Student: The target is a class I SAM-dependent methyltransferase from Tateyamaria.

Target sequence: MPAEPLGIRWAAIDPARIWSGVTHWFPPPPARVLDVGAGTGRDAAWFASLGYDVDCVEPDRSLWPDGAAWGQDALPDLEGVTGPYDLITICAVWHLVPEPAWRAAFARLGDLASSEGRLILSLRCPPIRDAGQVIATAAAAGWHPAHHQRRASVQPGNRDAGVMWDWCVFSRVAQGHGPRKLAVT

Starting minibinder: MRYTRQEVINIVGLSLIRKGYVKILEKKDGKYYAIDKKGKRHQIPKYLFKVLKKNFPDLLEVRED

In silico complex, binder last:
Amino acid sequence: MPAEPLGIRWAAIDPARIWSGVTHWFPPPPARVLDVGAGTGRDAAWFASLGYDVDCVEPDRSLWPDGAAWGQDALPDLEGVTGPYDLITICAVWHLVPEPAWRAAFARLGDLASSEGRLILSLRCPPIRDAGQVIATAAAAGWHPAHHQRRASVQPGNRDAGVMWDWCVFSRVAQGHGPRKLAVT
Amino acid sequence: MRYTRQEVINIVGLSLIRKGYVKILEKKDGKYYAIDKKGKRHQIPKYLFKVLKKNFPDLLEVRED
């Protein structure tokens, strides 16, 4: 897919709509977030506005905002980042990770997570038609499943193309799964 | 490569401004807009309007009803 430069159409997409089904699982701010596949920084700027410190990795430098020094890094290795992270987000990226690398990716993410860290993925369907395989692989690597929901894309072009997203939430700790209470305030 | 939340805001916000995608911020009838350097009006999310207004008051004109 050709890289889209930073532009106002990018800025018009509201992350609150994209993330609305999973914001309950965000840790209370302040917290440290790793944004895997940060692209132009759309979501990172939104996380920052919510009170999070965000480290960004994006292998495609053509997507970086002007003047950014994102980590030029990718799954499964993520060699240039150092944890711990309270939240790791992998939005619209997992379908680019070959299946043989999934176990290594989840293991590396586990090393990067804080003891109560949470991991949130969005899985593009197609090509990932069975989120169950991803979820099972995560569980085998020590990530406890907390939530899964399939949703239509918020972007009209993707919706017209029939793209669906499987949103998956995992935690390092088996207890304490559930919406965070700080969302009430 | 480790950034604070303010550094992320500065990087992303300044990139939008320097590229001419946001010259004027506008709030009208409960909706939020950016007007680019060519005068074209684009609806933007509330959070982005607030962040840009707060952090770049010397670089942007703000119009609110």

Tutor: All the structures and binding effects here come from computation, not measurement.

Student: What does Y21E do to the binder?

Tutor: Predicted binding is much stronger. Tyr21, in a binder loop, lies against the target's Leu6 and Gly7 and hydrogen bonds to the Leu6 backbone. Glu21 instead touches Gly7 and Ile8 and bonds to both their backbones, while the binder's Ala34 also reaches Ile8. A flexible polar side chain may suit this target loop better than a bulky ring. This mutant becomes the baseline.

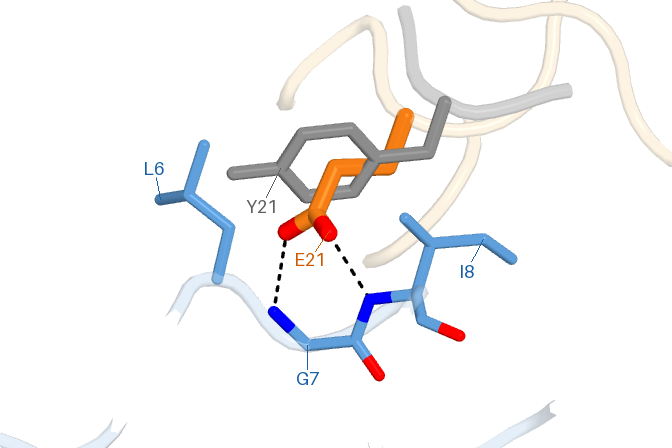
Y21E, with the old side chain in gray, the new one in orange, and the target's Leu6, Gly7 and Ile8 in blue. These views use one predicted model apiece and draw its polar contacts as dashes; only those that persist from model to model count as bonds in the text.

Student: What about V12A, in the first helix?

Tutor: The calculation strongly disfavors it. Val12 nestles against the target's Trp10, Gly41 and Ala45, and with alanine the model finds no reliable placement for the binder. Valine's two methyl groups probably fill space that alanine leaves empty. The baseline keeps Val12.

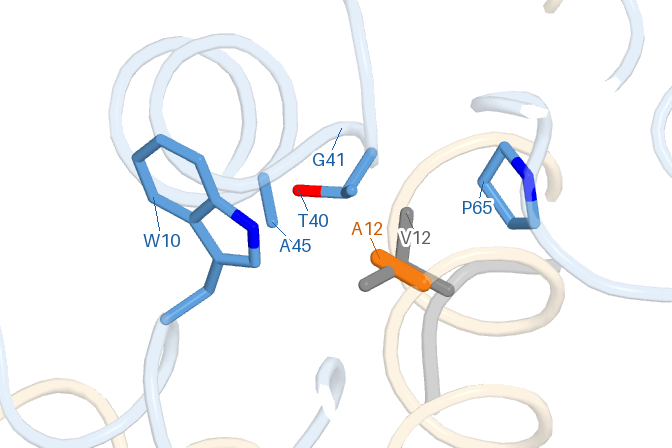
V12A beside the target's Trp10, Thr40, Gly41, Ala45 and Pro65.

Student: And E21L?

Tutor: It is inferior by the score. Leu21 still touches the target's Gly7, but its side chain cannot form hydrogen bonds, and both it and the binder's Ala34 lose contact with Ile8. The binder's Arg5 picks up a bond to the target's Gly51 backbone, yet a purely greasy group at position 21 seems a poorer match than a polar one. Glu21 stays.

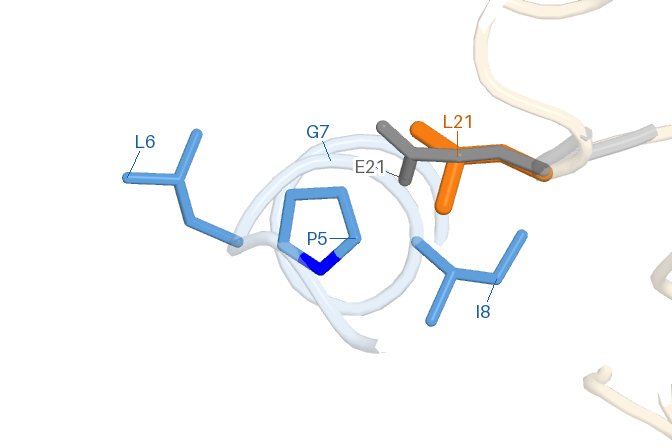
E21L with target residues Pro5, Leu6, Gly7 and Ile8.

Student: How does Y47E fare in the second helix?

Tutor: By the model, it is far less likely to bind. Tyr47 rests on the target's Pro15 and Trp46, and the glutamate mutant has no well-defined bound arrangement. The likely cost is trading a broad aromatic face for a charge against two largely nonpolar rings. The replacement is dropped.

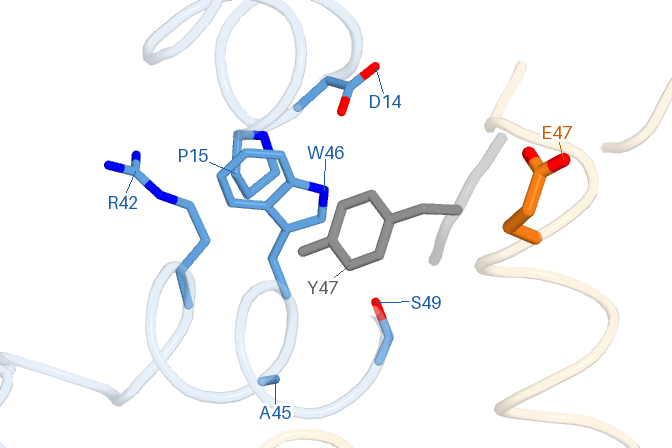
Y47E near the target's Asp14, Pro15, Arg42, Ala45, Trp46 and Ser49.

Student: What happens with V51Q, further along that helix?

Tutor: Predicted binding is much weaker, so Val51 stays. Valine and glutamine both only graze the target's Ser49, and elsewhere the binder's Arg5 loses touch with the target's Tyr52. These small differences don't explain so large a drop.

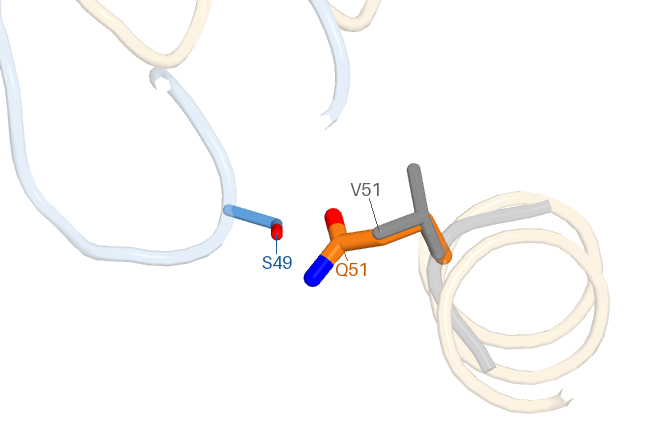
V51Q next to the target's Ser49.

Student: Does K19R change anything?

Tutor: The score is about level. Lys19, in the binder's first helix, lies against the target's Asp66 and forms a salt bridge with it. Arg19 does the same and adds a hydrogen bond to the Trp64 backbone, without evident benefit. Either positive side chain appears to serve, and the baseline retains lysine.

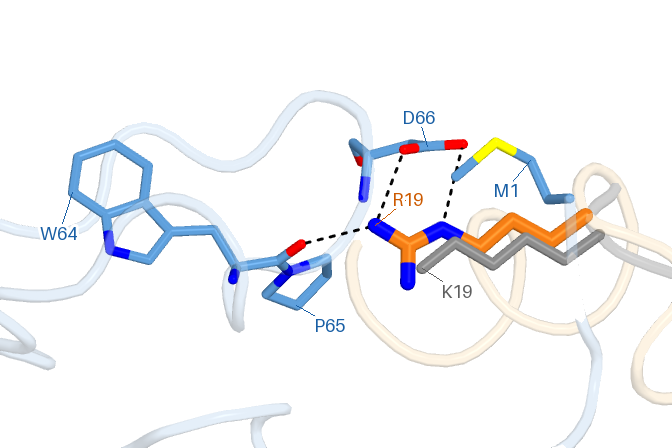
K19R with the target's Met1, Trp64, Pro65 and Asp66.

Student: What about S15I, one turn earlier?

Tutor: This mutant is heavily disfavored by the calculation. Ser15 sits against the target's Pro65 and Asp66 and hydrogen bonds to the Asp66 backbone. With isoleucine, the model cannot settle on how the proteins meet. Losing the hydroxyl removes that bond, and the added bulk may crowd the target loop. Ser15 remains.

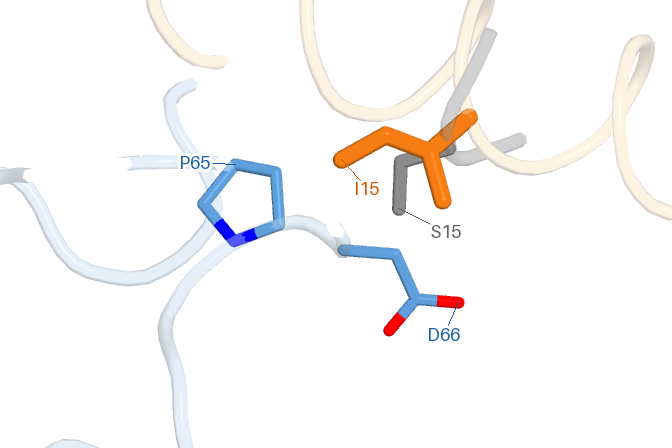
S15I overlaid on the baseline complex, beside the target's Pro65 and Asp66.

Student: And S15L, which branches further from the backbone?

Tutor: It too is far less likely to bind, by the model, and is discarded. Again no dependable complex emerges. Leucine is also large and unable to replace serine's bond to the target's Asp66, so branching is probably not the main issue. These mutants cannot separate the effect of size from that of the missing hydroxyl.

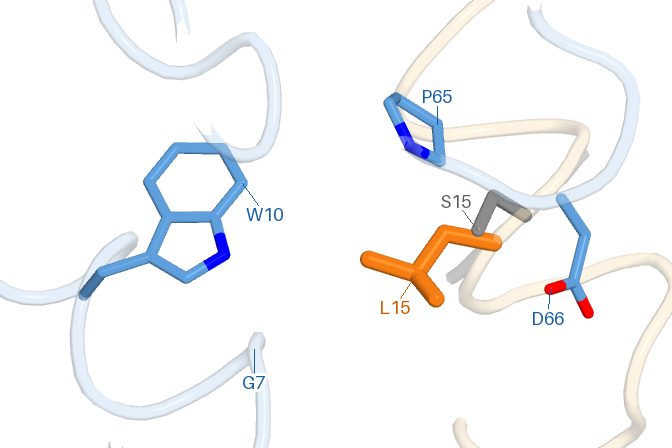
S15L overlaid on the baseline complex, with the target's Gly7, Trp10, Pro65 and Asp66.

Student: How does L48V do?

Tutor: It is far inferior by the score. Leu48, in the binder's second helix, leans on the target's Ala11, whereas the valine mutant cannot be placed with any certainty. Valine is nonpolar too, but it may be too short to reach, and it is less comfortable in a helix. Leucine is kept.

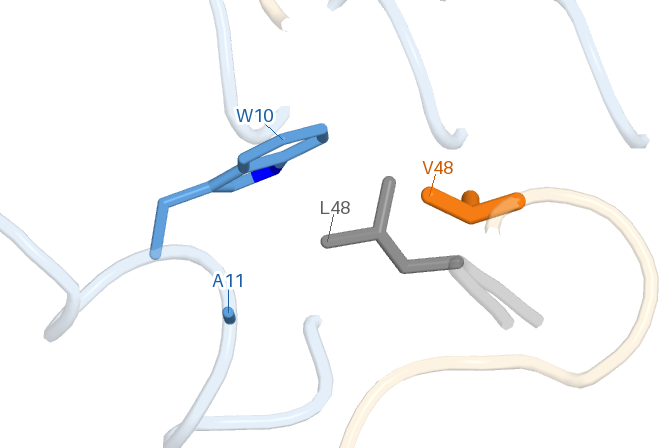
L48V facing the target's Trp10 and Ala11.

Student: What about K40R, in the third strand?

Tutor: Predicted binding is essentially unchanged. Lys40 has no lasting contact with the target. Arg40 reaches the target's Pro5, while the binder's Arg5 loses the target's Tyr52. This looks like a peripheral position where keeping the charge and adding a little reach matters little. The baseline stays as it is.

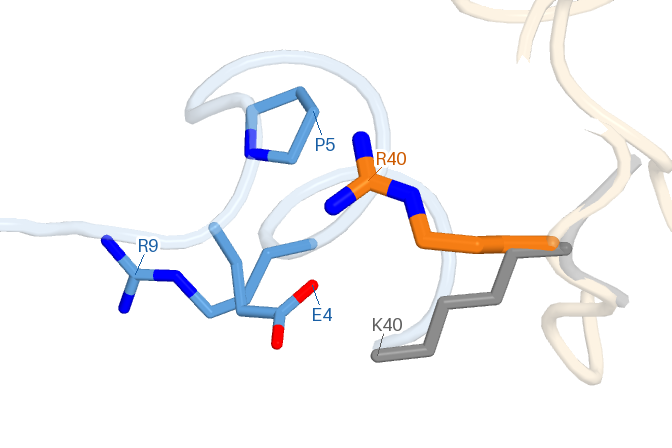
K40R near the target's Glu4, Pro5 and Arg9.

Student: What does Y47W do?

Tutor: The calculation favors it. Trp47 keeps tyrosine's contacts with the target's Pro15 and Trp46, extends to Ala45, and hydrogen bonds to Asp14, although the binder's Pro45 loses contact with Ala12. The larger ring plausibly covers more nonpolar surface while its NH offers the aspartate a partner. Glutamate could provide neither. The baseline now carries Y21E+Y47W.

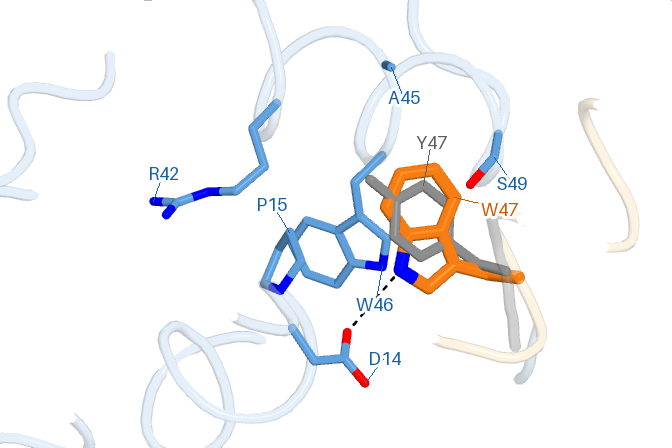
Y47W among the target's Asp14, Pro15, Arg42, Ala45, Trp46 and Ser49.

Student: What if V12A is made on this baseline?

Tutor: Predicted binding is weaker, though the drop is smaller than before. This time the model does place the binder, and Ala12 only brushes the target's Trp10, Gly41, Ala45 and Pro65, where valine fits closely against the first three. The binder's Leu16 gains a contact with Ala11. Trp47 may cushion the loss, but alanine still seems too small, and Val12 stays.

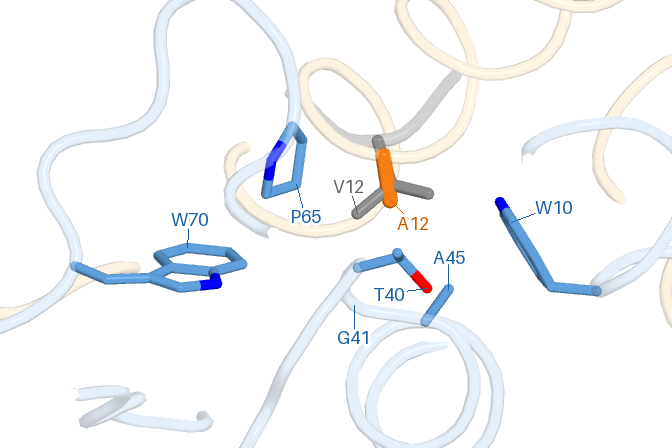
V12A with the target's Trp10, Thr40, Gly41, Ala45, Pro65 and Trp70.

Student: And L48K?

Tutor: By the model, this mutant is much less likely to bind. Lys48 gives up leucine's contact with the target's Ala11, touching Trp10 and bonding to its backbone instead. The binder's Ile44 now meets Ala11, and Trp47 meets the target's Ser49. Despite these additions, a charge probably sits poorly in this nonpolar spot. Taken with valine, this suggests that both leucine's shape and its greasiness matter, and it is retained.

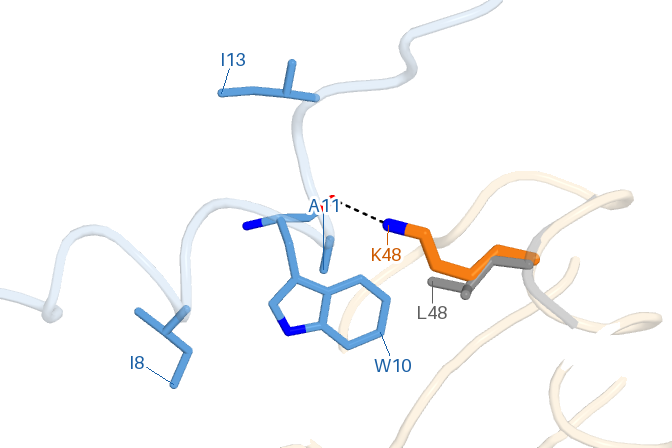
L48K near the target's Ile8, Trp10, Ala11 and Ile13.

Student: What about Y3K, in the binder's opening loop?

Tutor: The calculation shows no real preference. Tyr3 lies on the target's Ala69 and Trp70, bonds to the Ala69 backbone, and uses its own backbone to bond to Asp55. Lys3 trades all this for contact with Asp53. The binder's Thr4 gains hydrogen bonds to Asp53 and Val54, while its Arg2 leaves Gly83 and the similarly charged Arg32. The segment seems able to rearrange, with gains offsetting losses. The baseline keeps Tyr3.

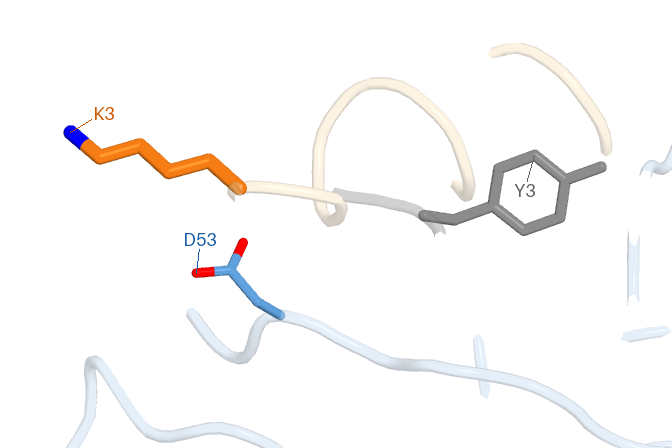
Y3K beside the target's Asp53, with the earlier binder overlaid on the mutant's complex.

Student: And E21Q?

Tutor: Predicted binding is about the same, and Glu21 stays. In this baseline, glutamate touches the target's Gly7 and Ile8 and bonds to the Ile8 backbone, while Gln21 merely skims Leu6. The contacts don't explain the tie, and they warn against treating that bond or the negative charge as essential. What glutamate and glutamine share is a flexible, polar side chain of similar size.

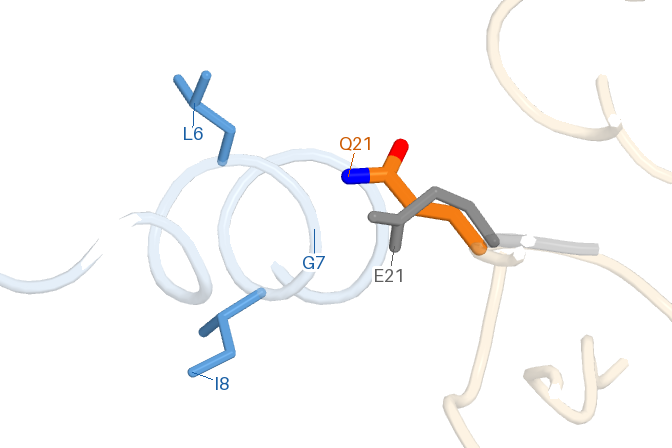
E21Q with the target's Leu6, Gly7 and Ile8.

Student: Which design comes out best overall?

Tutor: Y21E+Y47W. Its predicted binding is much stronger than the starting design's, and its interface is modelled with confidence.

Final sequence: MRYTRQEVINIVGLSLIRKGEVKILEKKDGKYYAIDKKGKRHQIPKWLFKVLKKNFPDLLEVRED

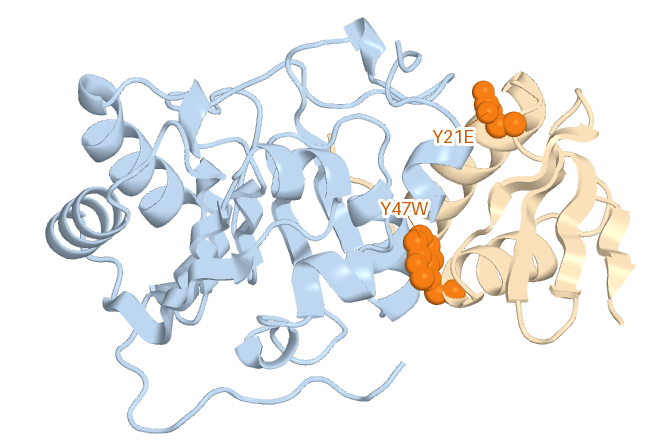
The whole final complex, with the target in pale blue, the binder in pale orange, and the side chains of Y21E and Y47W as orange spheres.

Student: So what does this target want from a binder?

Tutor: The predictions favor closely fitted nonpolar side chains: valine at binder position 12 against the target's Trp10, Gly41 and Ala45, leucine at 48 against Ala11, and a large aromatic at 47 over Pro15 and Trp46, preferably tryptophan, which also bonds to Asp14.

Beside the target's loops, they favor small, polar serine at 15 against Pro65 and Asp66, and glutamate or glutamine at 21 near Leu6 to Ile8. Lysine and arginine serve equally at 19, opposite Asp66, and positions 3 and 40 tolerate the replacements tried. The binder's Arg2 and Arg5 form modelled salt bridges with Asp55 and Asp53, and its Val8, Ile9, Ile11 and Leu16 add nonpolar contacts, but no mutant tests their importance.

The predictions argue against shrinking 12 or 48, putting glutamate at 47 or lysine at 48, placing bulky nonpolar groups at 15 or 21, and swapping Val51 for glutamine, even though that residue scarcely meets the target.